Scientist: How does a nanobody grip a mostly helical surface where acidic side chains and an arginine lie among hydrophobic patches? That is the problem at this site on an N-acetyltransferase from Mycobacteriales.

The target is: MTDISVAHAEAIRRYEIHVDDAIAGFAEYLDSDDRRIFFHTEIGEEYGGQGLGSTLIQEAVVDTIRSGKRIVPICSFVAKYLEKNPAYSEHVAEVTQEDRDLVADAAP

The starting nanobody is: QVQLVESGGGLAKPGGSLRLSCVATGTILKIPYMGWYRQAPGKDRELVAEIMRGGSTNYADSVKGRFTISRDDAKNAVYLQMSDLKSEDTAVYYCNILAEVRRGGLLELGEYWGQGTRVTVSS

The two are predicted to dock like this:
């Protein structure tokens, strides 16, 4: 009945977690060189408490690593996930002011 | 030390079926990623199918609807059910994983590949 999957919507630079056919949440990023800068993560209020955020971020992080990129965790959701999952630490880059400036400049 | 053991390859006729298995052995905490790749003679290795620990799957267009990937985390195993086999499926198939391991007291991700299992589809 319940089908949970993570899709990479590359054209709009985000990972989406789907519950059946509905988007339950997403993680947005910007790419700069080998850096994938995660700056915003949402899980819909009605989907909270189901582990969907951890599933979304794990799959996003794994895909990022397999793409040959480092993870830049501006978003607190991603940062907290990485703190709890130290196996990924070699693939995590320090957040810099340049990263923050890029995110600010790209804001609508 | 992580090792991958692939099995289930062999000779099949067009339209036939095979089931590939890959079992990871060693001290493994969890496996976020498992996949099957293949390499035909004279071609680059290509992704066939992949599956995340959360269950999300992706397939090469050439195998969609014919192949199914699955995993069994209790056995640290990944499977590829191949149906409606075609001659262009002839290749060496490789199992690939990213596994969380402890090395020297540190947690890290390691990437591991199997040695390959040959699939030949011919009449």
């Amino acid at each position: 009945m319940t089908d949970i999957s993570v899709a990479h919507a590359e054209a709009i630079r985000r990972y989406e977690i789907h519950v059946d056919d509905a988007i339950a949440g997403f993680a947005e990023y910007l790419d700069s060189d080998d850096r994938r800068i995660f700056f915003h993560t949402e899980i819909g209020e009605e989907y909270g408490g189901q582990g969907l955020g951890s599933t979304l971020i794990q799959e996003a992080v794994v895909d990022t690593i397999r793409s040959g990129k480092r993870i830049v965790p501006i978003c607190s959701f991603v940062a907290k996930y990485l703190e709890k999952n130290p196996a990924y630490s070699e693939h995590v880059a320090e957040v810099t002011q340049e990263d923050r400036d890029l995110v600010a400049d790209a804001a609508p | 030390q992580v090792q991958l053991v692939e099995s289930g390859g062999g000779l099949a006729k067009p339209g036939g079926s095979l089931r590939l298995s890959c079992v990871a052995t060693g001290t493994i905490l969890k496996i976020p990623y498992m996949g099957w790749y293949r390499q035909a003679p004279g071609k680059d290795r290509e992704l066939v199918a992949e599956i995340m620990r959360g269950g999300s799957t992706n397939y090469a267009d050439s195998v969609k609807g014919r192949f199914t990937i699955s995993r069994d985390d209790a056995k640290n195993a990944v499977y590829l059910q191949m149906s409606d086999l075609k001659s262009e499926d002839t290749a060496v198939y490789y199992c690939n994983i990213l596994a969380e391991v402890r090395r020297g007291g540190l947690l890290e991700l390691g990437e591991y590949w199997g040695q390959g299992t040959r699939v030949t589809v011919s009449s």

Colleague: All structures and effects here come from computed comparisons, not measurements. Numbering runs sequentially along each chain, without an antibody scheme, and replacements are always in the nanobody.

Scientist: The first mutant is Y to W at position 33, in CDR1. The tyrosine rests on target V62 and R66 and hydrogen-bonds to the arginine. What happens?

Colleague: It is predicted to bind better, and becomes the best design so far. Tryptophan touches both residues without that hydrogen bond, so its broader ring probably compensates by covering them better.

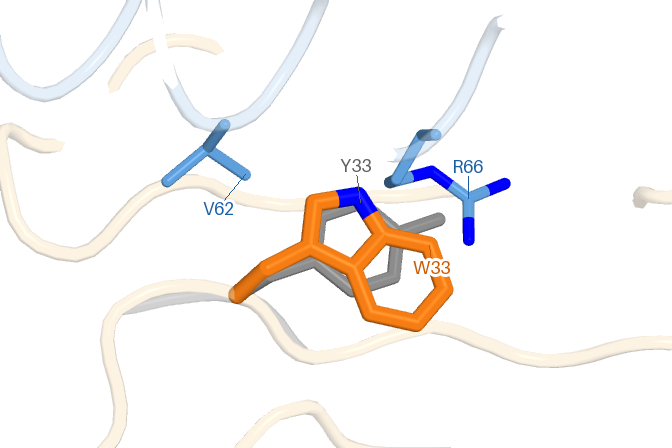
Y to W at position 33 beside target V62 and R66, with the old side chain gray, the new orange and the target blue. The close-ups each come from a single predicted structure, whose polar contacts are dashed; a bond that most other predictions lack is treated as absent in the text.

Scientist: And E to M at position 100, in CDR3? The glutamate touches target A87 and hydrogen-bonds to Y88.

Colleague: A large predicted loss. Methionine touches both but drops the hydrogen bond, which may anchor the loop. Nanobody E50 also loses its salt bridge to target R66, and nanobody L107 leaves target P86.

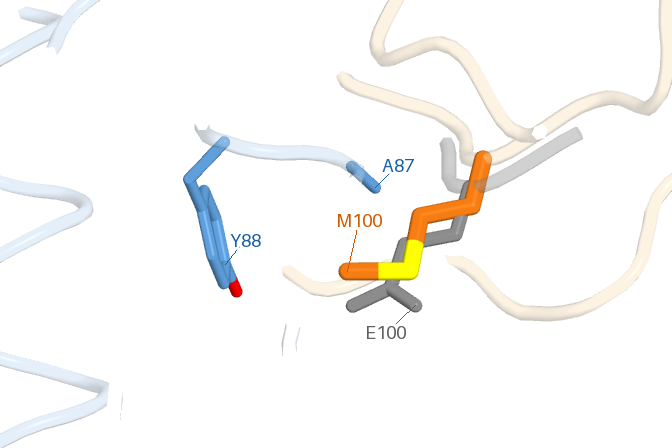
E to M at position 100, with target A87 and Y88.

Scientist: Consider L to I at position 98 with L to F at position 107. These CDR3 leucines meet target R66 and the P86–A87 pair, respectively.

Colleague: That mutant is predicted to bind far worse. Both positions keep their partners, and new contacts even appear in CDR1 and CDR2, so the contacts don't explain it.

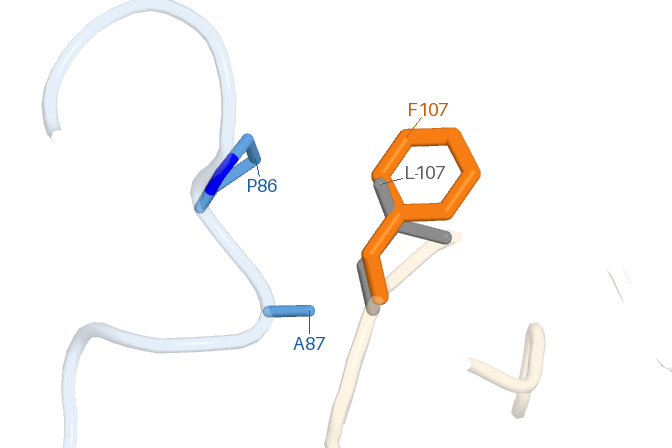
L to F at position 107, with target P86 and A87.

Scientist: What about P to G at position 32? This CDR1 proline only grazes target V62 and Y88.

Colleague: The predicted loss is large, with no reliable binding arrangement. Proline may stiffen the loop beside nanobody W33, where glycine would loosen it.

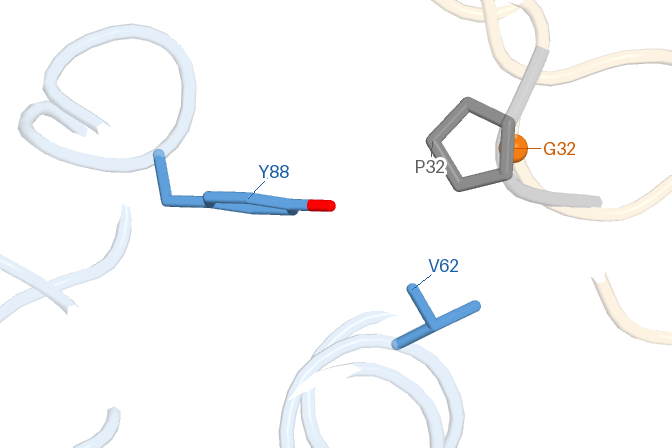
P to G at position 32, overlaid on the earlier pose, with target V62 and Y88.

Scientist: Take L to I at position 107 and at position 109. The first leucine touches target P86 and A87; the second lies against Y88 and forms a backbone-to-backbone hydrogen bond with A87.

Colleague: Together they give a large predicted loss. The backbone bond survives and I109 adds contact with target A87, but I107 loses P86. Branching nearer the backbone may fit poorly at either position.

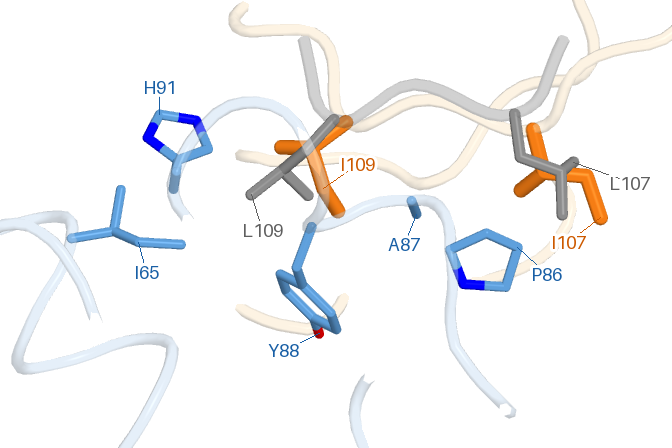
L to I at positions 107 and 109, with target P86, A87 and Y88.

Scientist: In CDR2, what does G to R at position 54 do? The glycine brushes target I4 and E59.

Colleague: It is predicted to bind much worse. Arginine forms a salt bridge with target E59, hydrogen-bonds to the I4 backbone and touches I4 and T55. But its bulk seems to displace its neighbors: nanobody S56 loses its bond to target V6, M52 leaves target D63, and L107 leaves target P86.

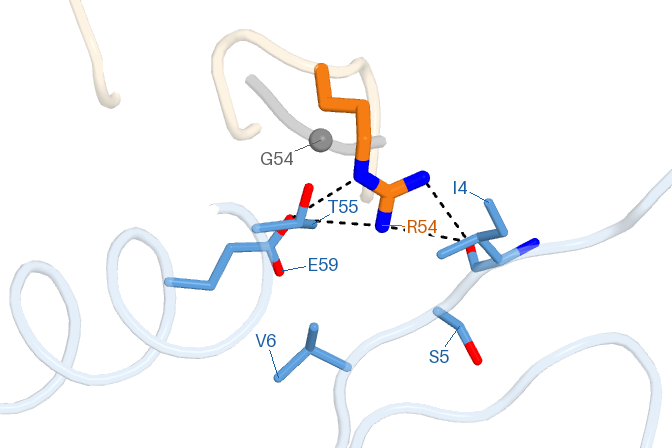
G to R at position 54, with target I4, T55 and E59.

Scientist: How about G to D at position 55 with S to A at position 56? The glycine skims target E59, while the serine hydrogen-bonds to E59 and the V6 backbone.

Colleague: A large predicted loss, and the complex becomes uncertain. Alanine lacks the hydroxyl, and aspartate could repel target E59; either might be responsible.

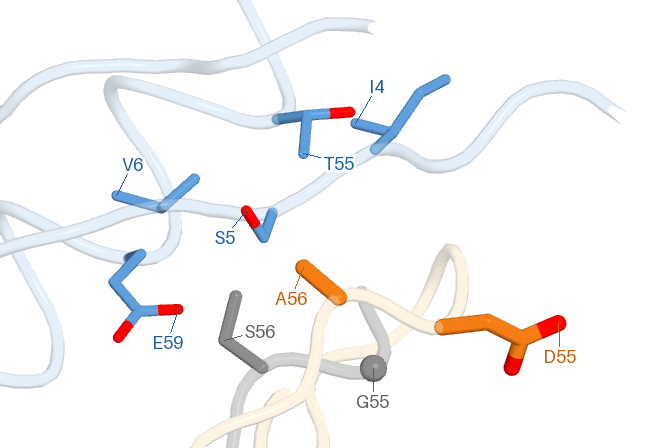
G to D at position 55 and S to A at position 56, with target V6 and E59.

Scientist: And L to P at position 98, where leucine leans on target R66?

Colleague: Predicted binding falls sharply, with no dependable placement. Proline may distort the base of CDR3 while covering less of the arginine.

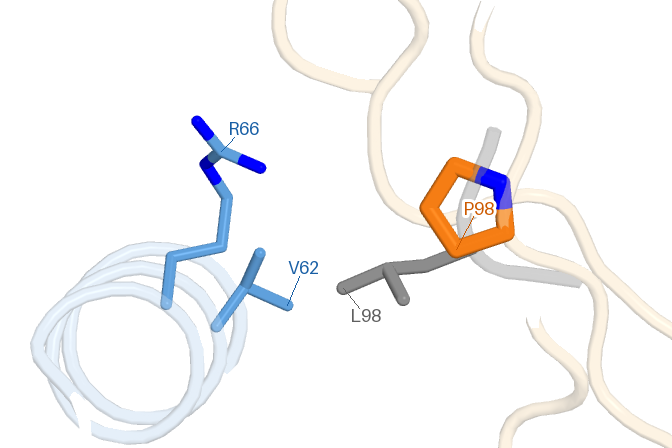
L to P at position 98, overlaid on the earlier pose, with target V62 and R66.

Scientist: Consider E to S at position 108 with G to A at position 110. The glutamate hardly reaches target A87, and the glycine has no consistent partner.

Colleague: The prediction is essentially unchanged, so neither is kept. Serine grazes target A87 and E90, alanine finds no steady partner, and nanobody L98 loses contact with target R66. Both positions seem peripheral.

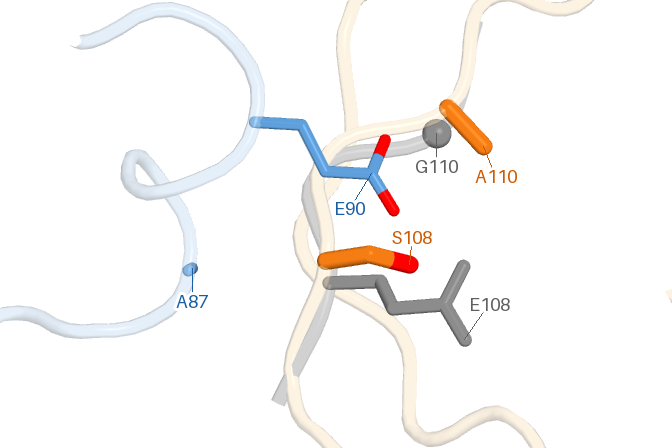
E to S at position 108 and G to A at position 110, with target A87 and E90.

Scientist: What of L to P at position 109, the leucine against target Y88 whose backbone bonds to A87?

Colleague: It is predicted to bind far worse, with no trustworthy pose. Proline has no amide hydrogen and restricts the backbone, which could disrupt that pairing.

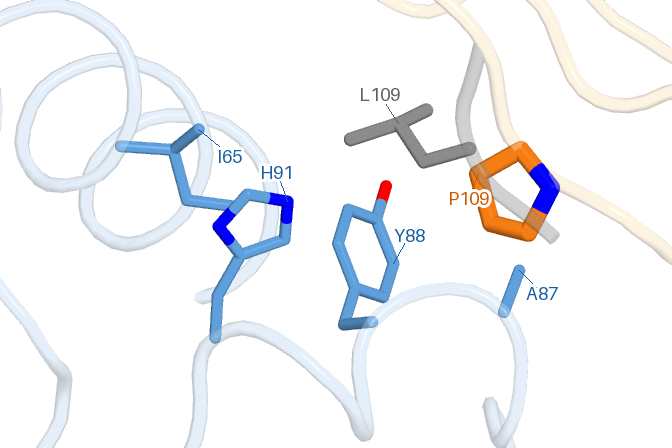
L to P at position 109, overlaid on the earlier pose, with target A87 and Y88.

Scientist: And M to F at position 52? This CDR2 methionine lies across target E59, V62 and D63.

Colleague: A predicted gain, making this the best design so far. Phenylalanine keeps all three contacts, and its rigid ring may sit more snugly on the helix. The gain comes despite nanobody E50 approaching the like-charged target D63.

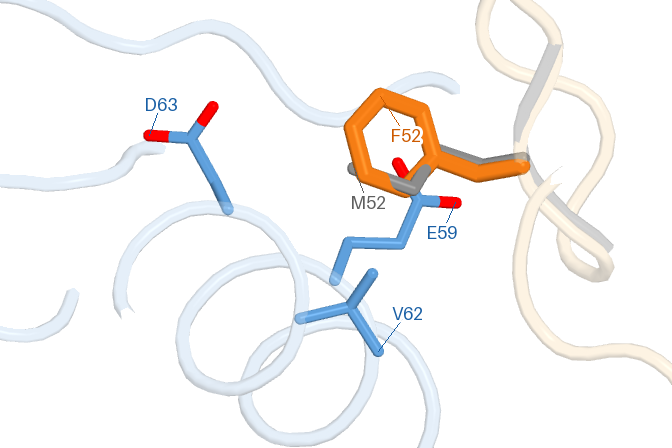
M to F at position 52, with target E59, V62 and D63.

Scientist: Take S to T at position 56 with L to E at position 107. The serine bonds to target V6 and E59; the leucine touches P86 and A87.

Colleague: The pair is predicted to bind better and is carried forward. Threonine keeps both hydrogen bonds and adds contact with target S5, while glutamate retains the leucine's partners. Nanobody P32 settles onto target V62, and nanobody E50 and F52 both withdraw from target D63. Added packing and less repulsion may help, but neither replacement can be credited alone.

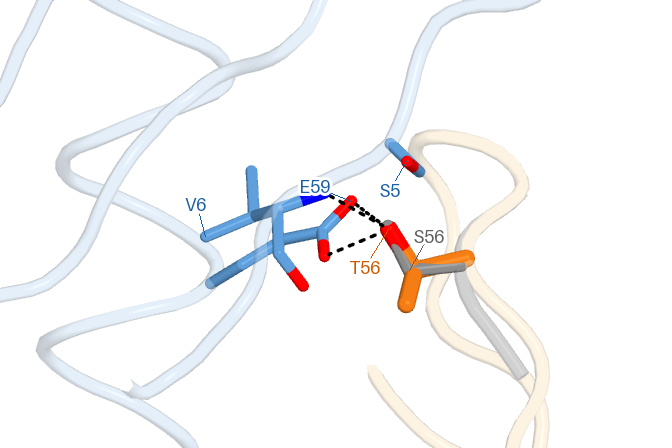
S to T at position 56, with target S5, V6 and E59.

Scientist: What about F to R at position 52, where the ring now covers target E59 and V62?

Colleague: A large predicted loss. Arginine makes salt bridges with target E59 and D63 and bonds to the E59 backbone, but abandons V62. Nanobody T56 loses all its contacts too, so the charge pairs apparently cost more than they provide.

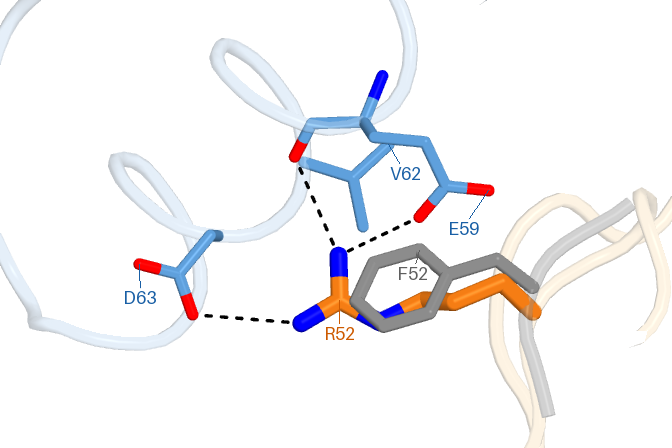
F to R at position 52, with target E59, V62 and D63.

Scientist: And E to T at position 100, replacing the glutamate that touches target A87 and bonds to Y88?

Colleague: It is predicted to bind worse. Threonine keeps the A87 contact but is probably too short to reach Y88. A new hydrogen bond from nanobody K30 to target N85 doesn't make up the difference.

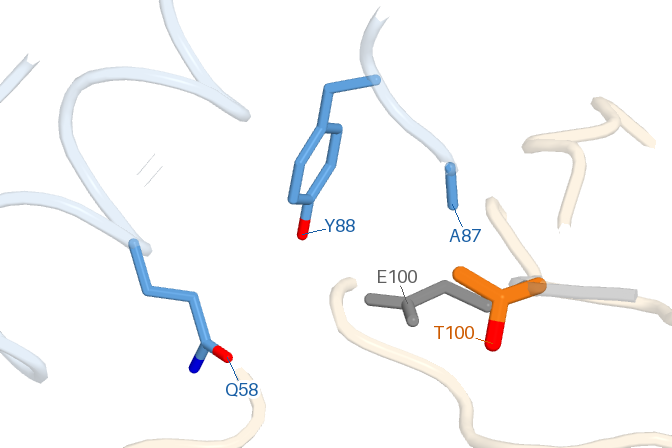
E to T at position 100, with target A87 and Y88.

Scientist: How does L to W at position 109 fare? The leucine now touches target I65 as well as Y88, and still bonds to the A87 backbone.

Colleague: The predicted loss is large, and the pose is unresolved. Tryptophan may be too bulky for that space.

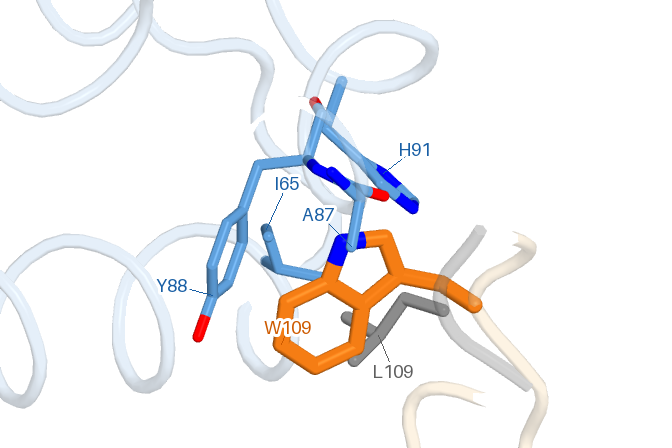
L to W at position 109, overlaid on the earlier pose, with target I65, A87 and Y88.

Scientist: Consider W to Y at position 33 with L to E at position 98. Both original residues touch target R66, and the tryptophan also covers V62.

Colleague: The mutant is predicted to bind far worse, with no convincing complex. Tyrosine undoes an earlier gain, and glutamate, though opposite in charge to the arginine, may be a poor substitute for nonpolar packing. Their shares are unclear.

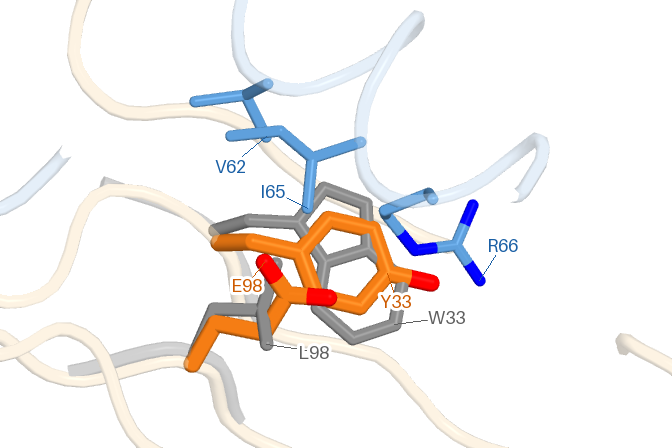
W to Y at position 33 and L to E at position 98, overlaid on the earlier pose, with target V62 and R66.

Scientist: And E to S at position 107 with L to Y at position 109? The glutamate touches target P86 and A87; the leucine meets I65, Y88 and the A87 backbone.

Colleague: A large predicted loss, leaving the placement in doubt. Serine may offer too little surface, or tyrosine too much bulk.

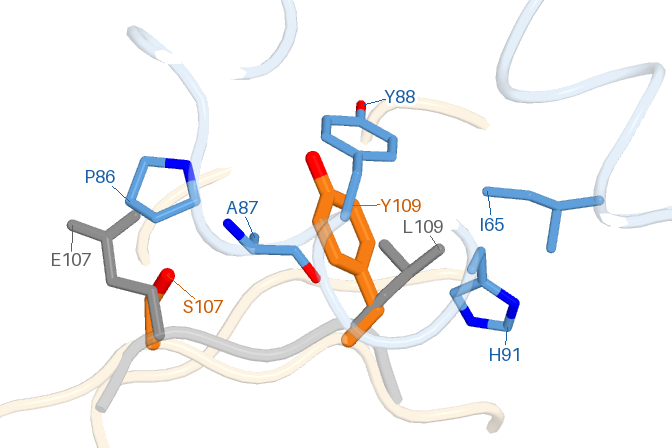
E to S at position 107 and L to Y at position 109, overlaid on the earlier pose, with target I65, P86, A87 and Y88.

Scientist: What about R to V at position 103, a CDR3 arginine without a steady target partner?

Colleague: Predicted binding stays about level, and the replacement isn't kept. Valine has no steady partner either, suggesting this position lies outside the interface.

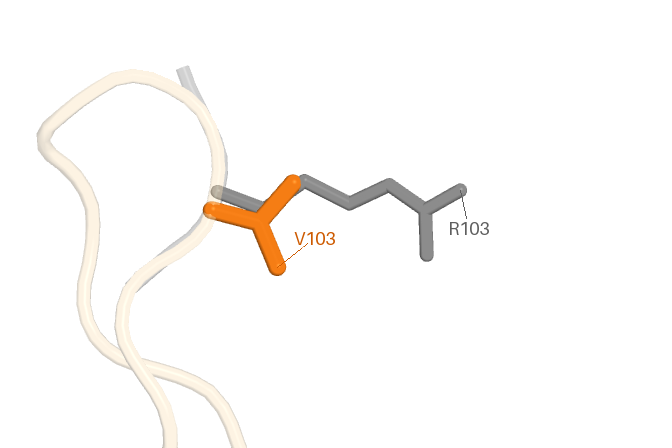
R to V at position 103, with no target residue close enough to draw.

Scientist: Take G to R at position 54 with L to Y at position 109. The glycine skirts target I4, T55 and E59; the leucine meets I65, A87 and Y88.

Colleague: It is predicted to bind much worse, with no settled pose. This arginine already gave a predicted loss alone, and tyrosine may add crowding, though its own effect is never isolated.

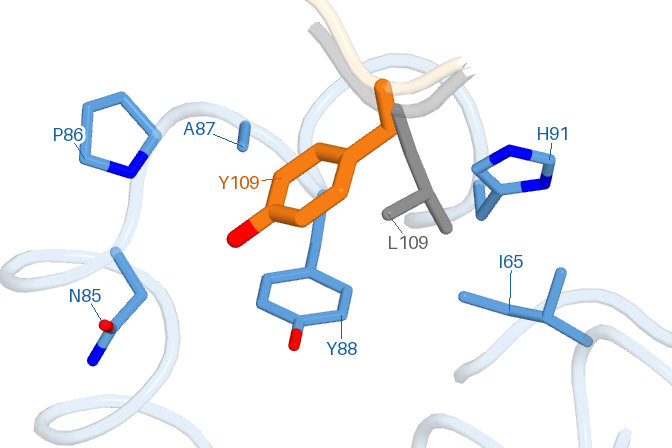
G to R at position 54 and L to Y at position 109, overlaid on the earlier pose, with target I65, A87 and Y88.

Scientist: Which design is best overall?

Colleague: The one carrying W33, F52, T56 and E107. It is predicted to bind far better than the start, with a confidently modelled interface.

Its sequence is: QVQLVESGGGLAKPGGSLRLSCVATGTILKIPWMGWYRQAPGKDRELVAEIFRGGTTNYADSVKGRFTISRDDAKNAVYLQMSDLKSEDTAVYYCNILAEVRRGGLEELGEYWGQGTRVTVSS

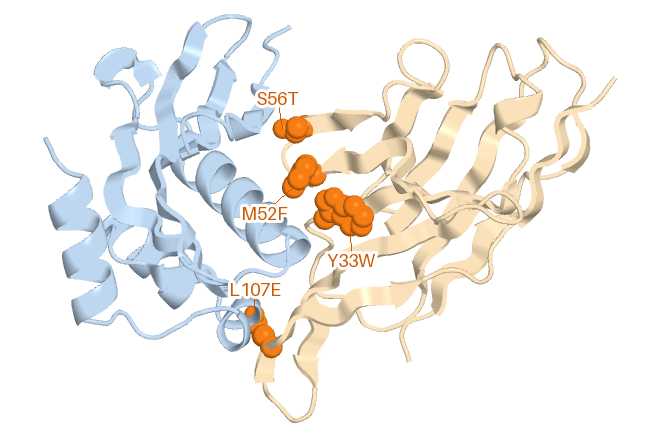
The final complex, with the target pale blue, the nanobody pale orange and side chains differing from the start as orange spheres.

Scientist: So what does this target want from a binder?

Colleague: The predictions favor aromatic cover on the helix bearing target E59, V62 and R66, supplied by nanobody W33 and F52, with a rigid P32 alongside. Target R66 also receives packing from nanobody L98, a hydrogen bond from framework Y37 and a salt bridge from E50. Position 56 suits a small hydroxyl side chain that bonds to target E59 and the V6 backbone.

In CDR3, they favor glutamate at 100 to reach target Y88, and leucine at 109 to fit against target I65 and Y88 while pairing with the A87 backbone. Position 107 accommodates leucine or glutamate against target P86 and A87.

They disfavor glycine at 32, proline at 98 or 109, large rings at 109, and arginine at 52 or 54, where new salt bridges come at the expense of existing contacts.